Designing a minibinder against a head-tail adaptor protein

The binder covers a largely hydrophobic surface on a head-tail adaptor protein from the Terrabacteria group: strands carrying valine, isoleucine and phenylalanine, beside a short helix and bordered by polar and charged residues.

Target sequence: MFPSSPNIRLTLLKITLVKDEIGNQGYGFISKKEVIGISKSVTSKEYYESKKNEYKVDMALKVQSFLYDGSKYAIIDDLIYQIERTYLQGQFLELYLMEIKMKVSDIHGYIE

Starting binder, 74 residues: SMTEEEIYEEIKRIYNEYRDSLEELKKSGGATKEDYKRAFREYLRRMLELYERAKEQGRLEVFLILAMRFALQN

This is the structural model for those sequences.
């Protein structure tokens, strides 16, 4: 860990829709990928864009571009976030995250 | 198994070769947007390959920290 930089550990998560035993929509595990990122603030432009598109940004961070695999979800500190928006800035990809109600225990076949 | 120094040097080498590719495209005079995208995708591929090698060797955390450090400085 860098002594002078805050690093955020996150797990990029790919899941698919499945039906559970009683016919309800559920989630099936596909893959996970451990990465590291750095926190960033949400600018006024990004805030207004989220309001215009009717989603909430709970966290913004950036990862190196080579790490991103198109995942729609991320796990940070045991909470699941939906990746609402990505934005490429050179070697970094900005991720804009909204926390969702899903728990890791809700994902069928999840492998730690 | 790669040491920390070897991992950092490989990160540096992959980046420098990418930068060299960009310079050659610039010099060619006829490079297209697609040519630049291809060079960038090759850089991403090589970095992902190094990620997998580091992971297989139990060095993933070291790799992630060093790659981030390098990117912030360059």
């Amino acid at each position: 860990m860098f002594p002078s930089s805050p690093n955020i550990r996150l797990t990029l998560l790919k899941i698919t829709l499945v039906k559970d035993e009683i016919g309800n929509q559920g989630y099936g595990f596909i893959s996970k990928k451990e990465v590291i990122g750095i926190s960033k603030s949400v600018t006024s432009k990004e805030y207004y864009e989220s309001k215009k598109n009717e989603y909430k940004v709970d966290m913004a961070l950036k990862v190196q571009s080579f790490l991103y695999d198109g995942s729609k979800y991320a796990i940070i500190d045991d909470l699941i976030y939906q990746i609402e928006r990505t934005y490429l800035q050179g070697q970094f990809l900005e991720l804009y995250l909204m926390e969702i109600k899903m728990k890791v225990s809700d994902i069928h076949g999840y492998i730690e | 198994s790669m040491t920390e120094e070897e991992i950092y040097e490989e990160i540096k080498r992959i980046y420098n070769e990418y930068r060299d590719s960009l310079e050659e495209l610039k010099k060619s005079g006829g490079a297209t947007k697609e040519d630049y995208k291809r060079a960038f995708r090759e850089y991403l591929r090589r970095m992902l390959e190094l990620y997998e090698r580091a992971k297989e060797q139990g060095r993933l955390e070291v790799f992630l920290i060093l790659a981030m450090r390098f990117a912030l400085q360059n």

The binder engages this surface mainly through helices 2 and 3. All structures and outcomes here are computed, not measured, so real binding may differ. Each mutant is compared with the parent sequence, the best design so far. Mutated residues are always the binder's, and the residues they touch are the target's.

1. What happens with arginine in place of Tyr51 and valine in place of Ala71? Tyr51 lies against Lys33 and Leu67 and hydrogen-bonds to the Glu34 backbone, while Ala71 touches Gln64 and Phe92. Result: Predicted affinity is far lower, and the binder cannot be placed reliably. Losing the ring or crowding the alanine site could be responsible.

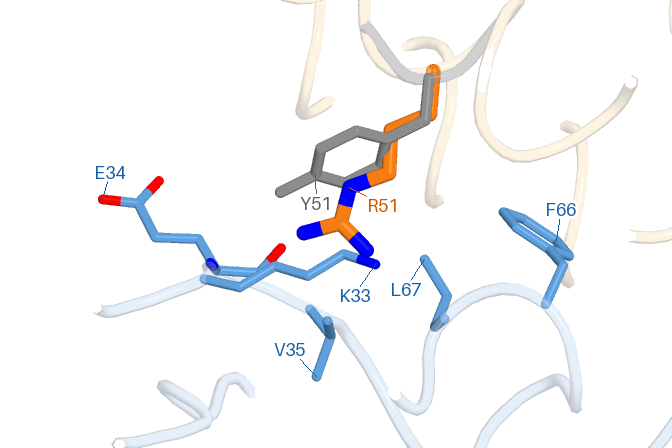
Arginine (orange) in place of Tyr51 (gray), overlaid on the parent pose near target Lys33, Glu34 and Leu67 (blue). Dashes in these pictures mark polar contacts in a single prediction; the text counts only contacts that most of the models share.

2. What about serine in place of Glu61 and phenylalanine in place of Leu64? On helix 3, Glu61 forms a salt bridge with Arg9, and Leu64 nestles against Val35, Ile36 and Leu67. Result: The mutant is predicted to bind much more weakly. Its pose is uncertain, perhaps through lost charge pairing or excess bulk.

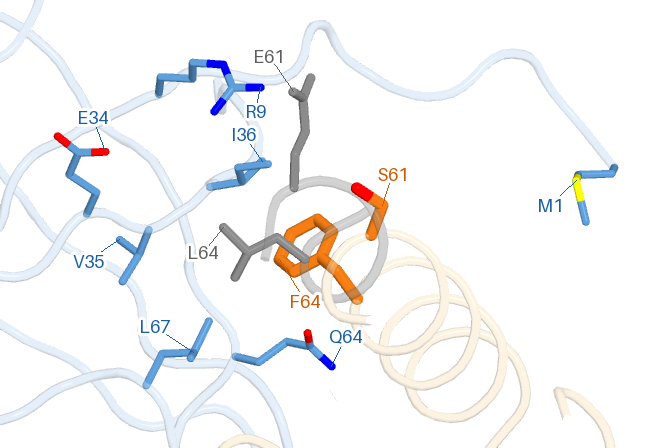
Binder mutations Ser61 and Phe64 near target Arg9, Val35 and Ile36.

3. How does helix 2 take tyrosine in place of Met47 and aspartate in place of Tyr51? Met47 touches Phe66, while Tyr51 spans Lys33, Glu34 and Leu67. Result: Predicted affinity decreases sharply, leaving no dependable pose. Both mutations bring polar groups to hydrophobic contacts, so either might contribute.

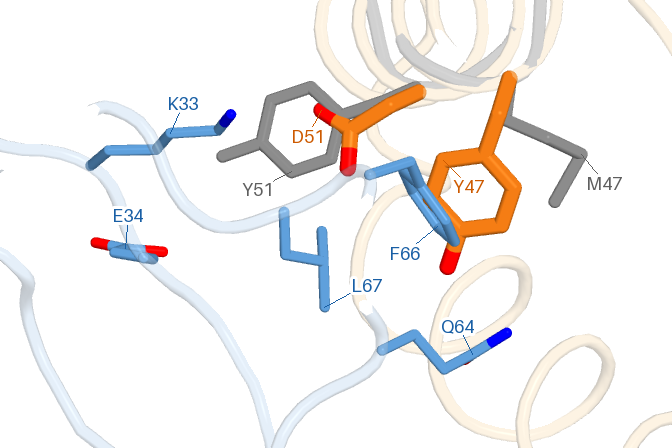
Binder mutations Tyr47 and Asp51, overlaid on the parent pose near target Lys33 and Phe66.

4. What follows from isoleucine in place of Leu60 and phenylalanine in place of Leu72? On helix 3, Leu60 grazes Glu34, and Leu72 rests on Ile38 and Phe92. Result: This pair is predicted to bind far worse, with no clear placement. Both sites stay hydrophobic, suggesting a problem of shape.

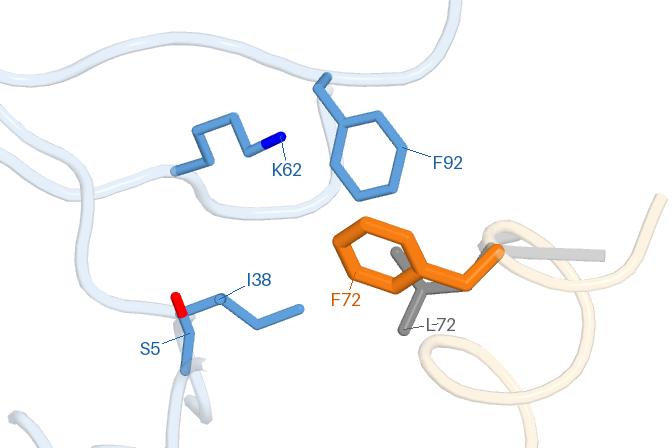
Binder mutation Phe72 near target Ile38 and Phe92.

5. What does tyrosine in place of Met47, a partner of Phe66, do alone? Result: Predicted affinity is much lower, and the pose is unreliable. Flexible methionine may fit against the target's ring where rigid tyrosine cannot.

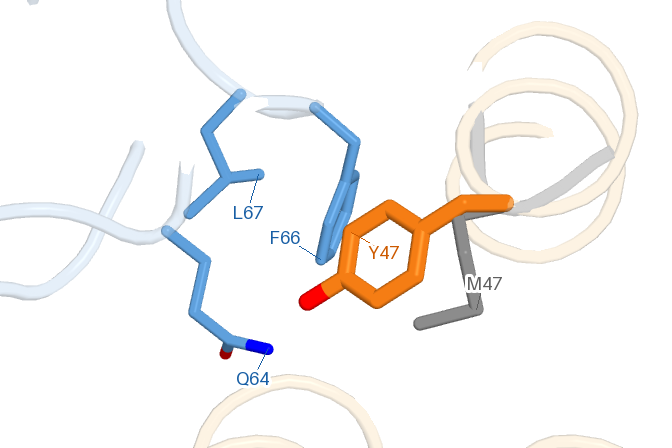
Binder mutation Tyr47, overlaid on the parent pose near target Phe66.

6. What of phenylalanine in place of Leu48 with aspartate in place of Tyr51? Leu48, on helix 2, brushes Lys33 and Phe66, and Tyr51 meets Lys33, Glu34 and Leu67. Result: The mutant is predicted to bind more weakly. Phe48 finds no lasting partner, Asp51 touches only Phe66, and helix 3 contacts shift. The lost tyrosine packing and hydrogen bond plausibly contribute.

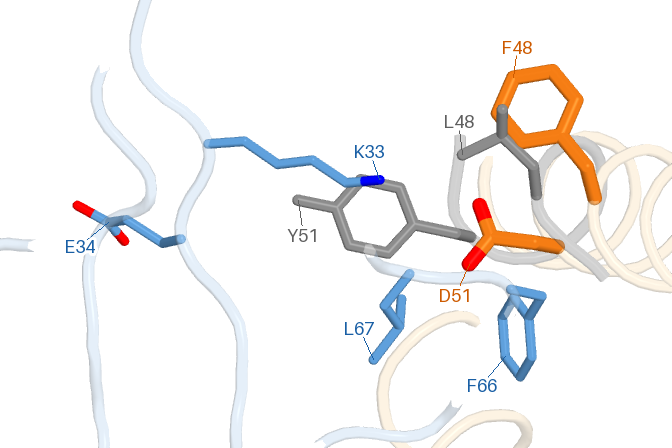
Binder mutations Phe48 and Asp51 near target Lys33 and Phe66.

7. How do alanine in place of Ile65 and leucine in place of Met68 fare on helix 3? Ile65 touches Phe2. Met68 covers Ile36, Gly37, Ile38 and Phe92, and its backbone hydrogen-bonds to Gln64. Result: Predicted affinity is about the same. Ala65 makes no stable contact, while Leu68 keeps Ile38, Phe92 and the hydrogen bond. The mutations could be neutral or could cancel.

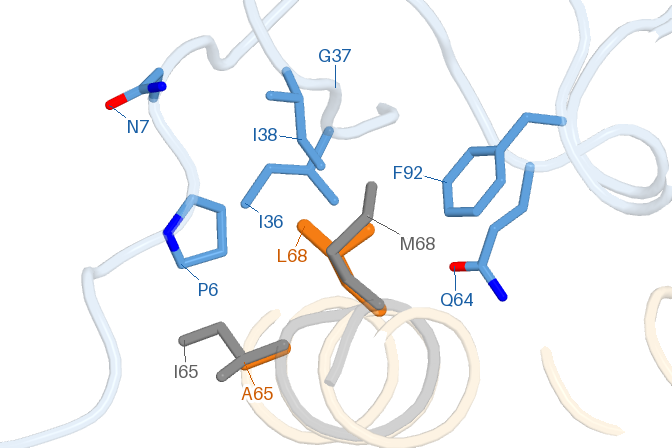
Binder mutations Ala65 and Leu68 near target Ile36, Ile38 and Phe92.

8. And leucine in place of Met68 alone, at that same hydrophobic patch? Result: This mutant is predicted to bind more tightly and becomes the parent sequence. Leu68 touches Ile36, Ile38 and Phe92 and retains the backbone bond to Gln64. Being less flexible, leucine may cost less to hold in position. The comparison suggests that Ala65 offset this gain in the previous mutant.

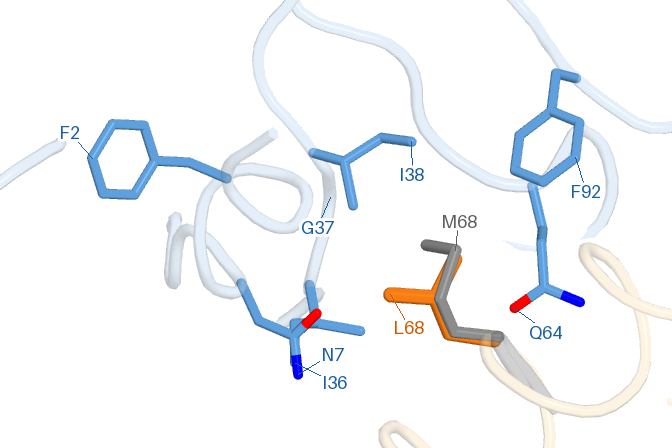
Binder mutation Leu68 near target Ile36, Ile38 and Phe92.

9. What comes of asparagine in place of Leu44 and aspartate in place of Glu61? Leu44, on helix 2, leans on Phe66, and Glu61 pairs with Arg9. Result: Predicted affinity increases greatly, and both mutations enter the parent sequence. Asn44 still touches Phe66 and adds a hydrogen bond to Ser65, which leucine's side chain cannot make. Asp61 keeps the salt bridge, though near the like-charged Glu34. The new bond may help, but this pair cannot assign credit.

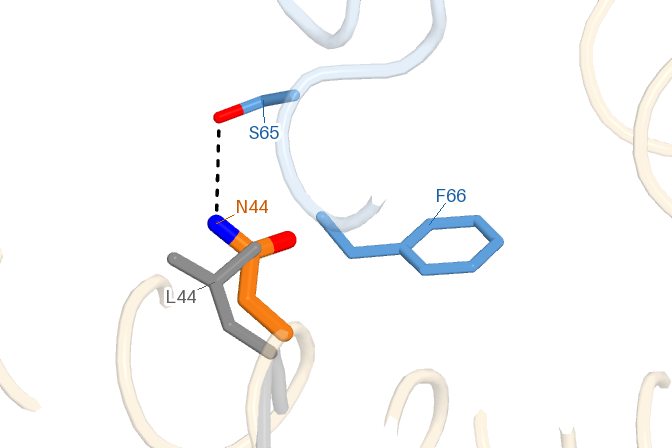
Binder mutation Asn44 near target Ser65 and Phe66.

10. How does this parent respond to aspartate in place of Tyr51 and lysine in place of Leu60? Tyr51 still contacts Lys33, Leu67 and Glu34, the last also skimmed by Leu60. Result: The mutant is predicted to bind much worse and has no trustworthy pose. Tyrosine loss is again a suspect, although lysine may contribute.

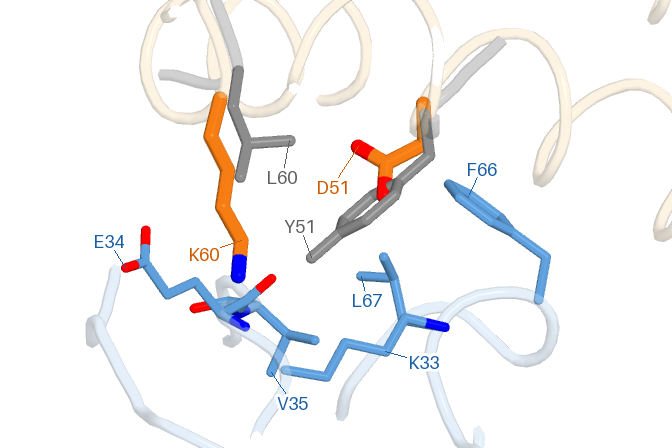
Binder mutations Asp51 and Lys60, overlaid on the parent pose near target Lys33 and Glu34.

11. What changes with methionine in place of Leu72, which sits on Ile38 and Phe92? Result: Predicted affinity hardly moves, and leucine stays. Met72 keeps only the Ile38 contact, apparently enough for a flexible hydrophobic residue of similar size.

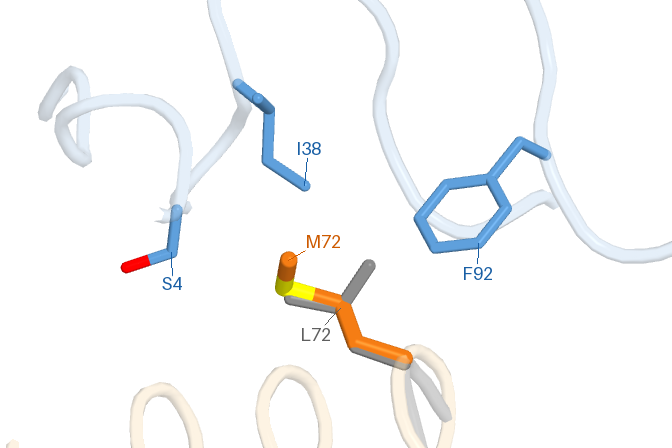
Binder mutation Met72 near target Ile38 and Phe92.

12. What about phenylalanine in place of Leu68, whose side chain meets Ile36, Ile38 and Phe92? Result: The mutant is predicted to bind far more weakly. Yet Phe68 keeps those partners and adds packing against Pro6, Gly37 and Gln64. The contacts do not explain the loss, though the larger ring might strain the fit.

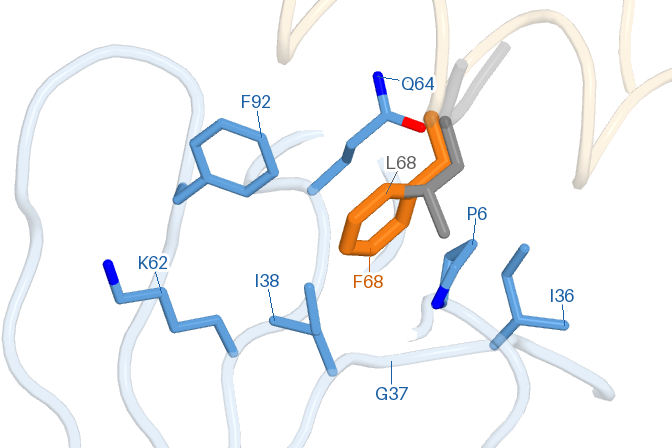
Binder mutation Phe68 near target Pro6, Ile38, Gln64 and Phe92.

13. What is the effect of lysine in place of Arg46, a helix 2 residue without a regular target partner? Result: Predicted affinity is essentially unchanged, and arginine remains. Lys46 also stays clear of the target and preserves the charge, which probably explains the tolerance.

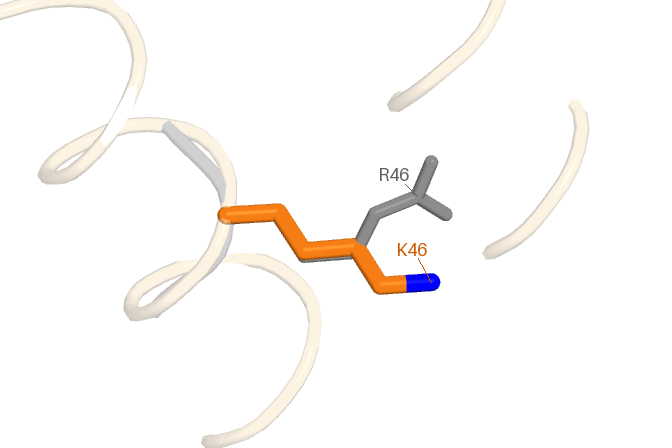
Binder mutation Lys46, with no target residue close enough to draw.

14. What happens with glutamate in place of Asp61, which bridges to Arg9 near Glu34? Result: This reversal is predicted to bind about equally well, so aspartate stays. Glu61 retains the salt bridge without the close approach to Glu34. Either acid seems to serve, pointing to Asn44 as the main source of mutant 9's gain.

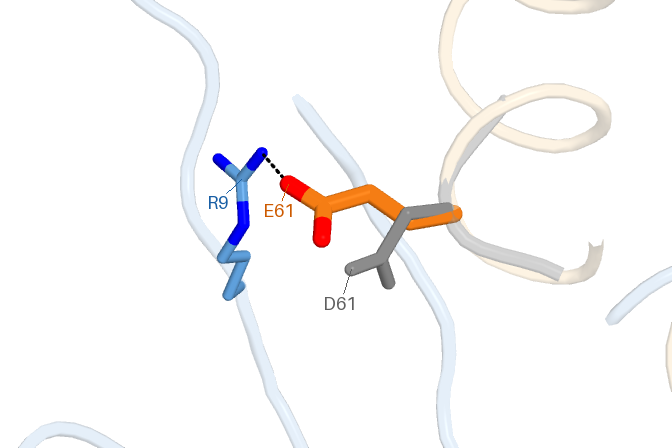
Binder mutation Glu61 near target Arg9.

15. How do glycine in place of Tyr51 and valine in place of Leu72 fare? Tyr51 engages Lys33, Glu34 and Leu67, while Leu72 covers Ile38 and Phe92. Result: Predicted affinity decreases steeply. Gly51 loses its hold, and Val72 scarcely reaches its partners. Binder Leu48 now presses on Phe66, but this seems too little to replace the missing packing.

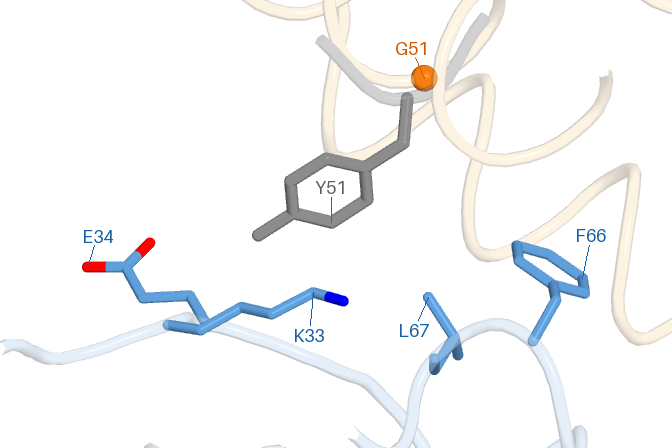
Binder mutation Gly51 near target Lys33, Glu34 and Leu67.

16. What of aspartate in place of Phe40 and valine in place of Phe63? Phe40, on helix 2, lies against Ser65 and Gln91, and Phe63, on helix 3, against Phe66. Result: Predicted affinity is lower. Neither new residue keeps a steady contact, and binder Leu68 loses Ile36. The shorter side chains probably cannot span the gaps the rings filled.

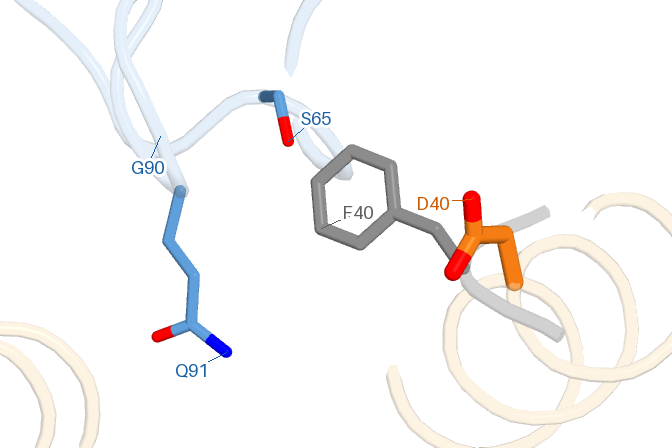
Binder mutation Asp40 near target Ser65, Gly90 and Gln91.

17. What follows from tyrosine in place of both Leu64 and Ile65? Leu64 fits against Val35, Ile36 and Leu67, while Ile65 now only brushes Arg9 and Ile36. Result: The mutant is predicted to bind far worse. Tyr64 keeps the packing and hydrogen-bonds to the Glu34 backbone, while Tyr65 has no stable partner. Binder Tyr51 loses its own bond to Glu34, and binder Leu68 loses Ile36, so the added bulk may displace useful contacts.

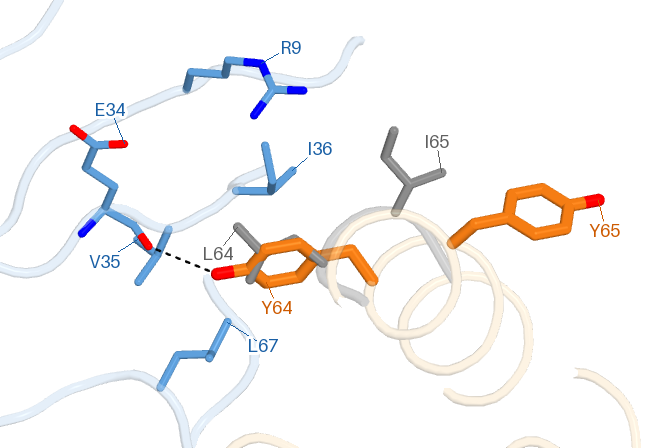
Binder mutations Tyr64 and Tyr65 near target Glu34, Val35 and Ile36.

The best design overall is mutant 9, with asparagine in place of Leu44, aspartate in place of Glu61 and leucine in place of Met68. It is predicted to bind far more tightly than the start, with a confidently modelled interface.

Final binder: SMTEEEIYEEIKRIYNEYRDSLEELKKSGGATKEDYKRAFREYNRRMLELYERAKEQGRLDVFLILALRFALQN

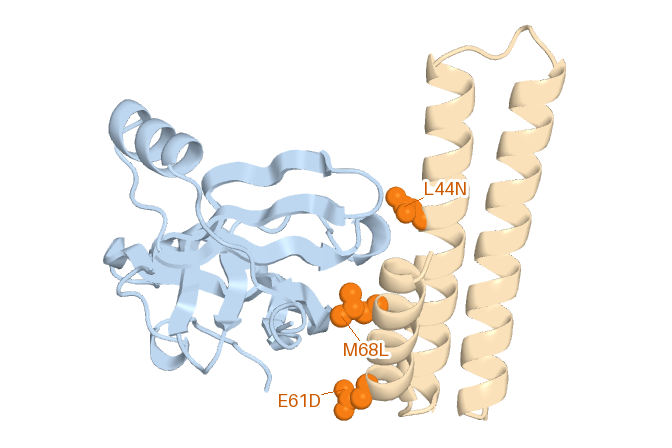
The final complex, with the target pale blue, the binder pale orange and the changed side chains as orange spheres.

What does this target want from a binder? On helix 3, the predictions favor medium-sized hydrophobic side chains: Leu64 against target Val35, Ile36 and Leu67, Leu68 against target Ile36, Ile38 and Phe92, and leucine or methionine at position 72. Either acid at position 61 can pair with target Arg9, while the backbones of binder Ala67 and Leu68 hydrogen-bond to target Gln64.

On helix 2, they favor Asn44 for its hydrogen bond to target Ser65, Met47 against target Phe66, and Tyr51 for both packing and a bond to the target Glu34 backbone. Binder Phe40, Phe63 and Ala71 also look worth keeping, although they, like Tyr51 and Leu64, are changed only in double mutants. The predictions disfavor tyrosine at 47, phenylalanine at 68 and, less certainly, rings at 64 or 72. On this surface, fit appears to matter more than extra contacts.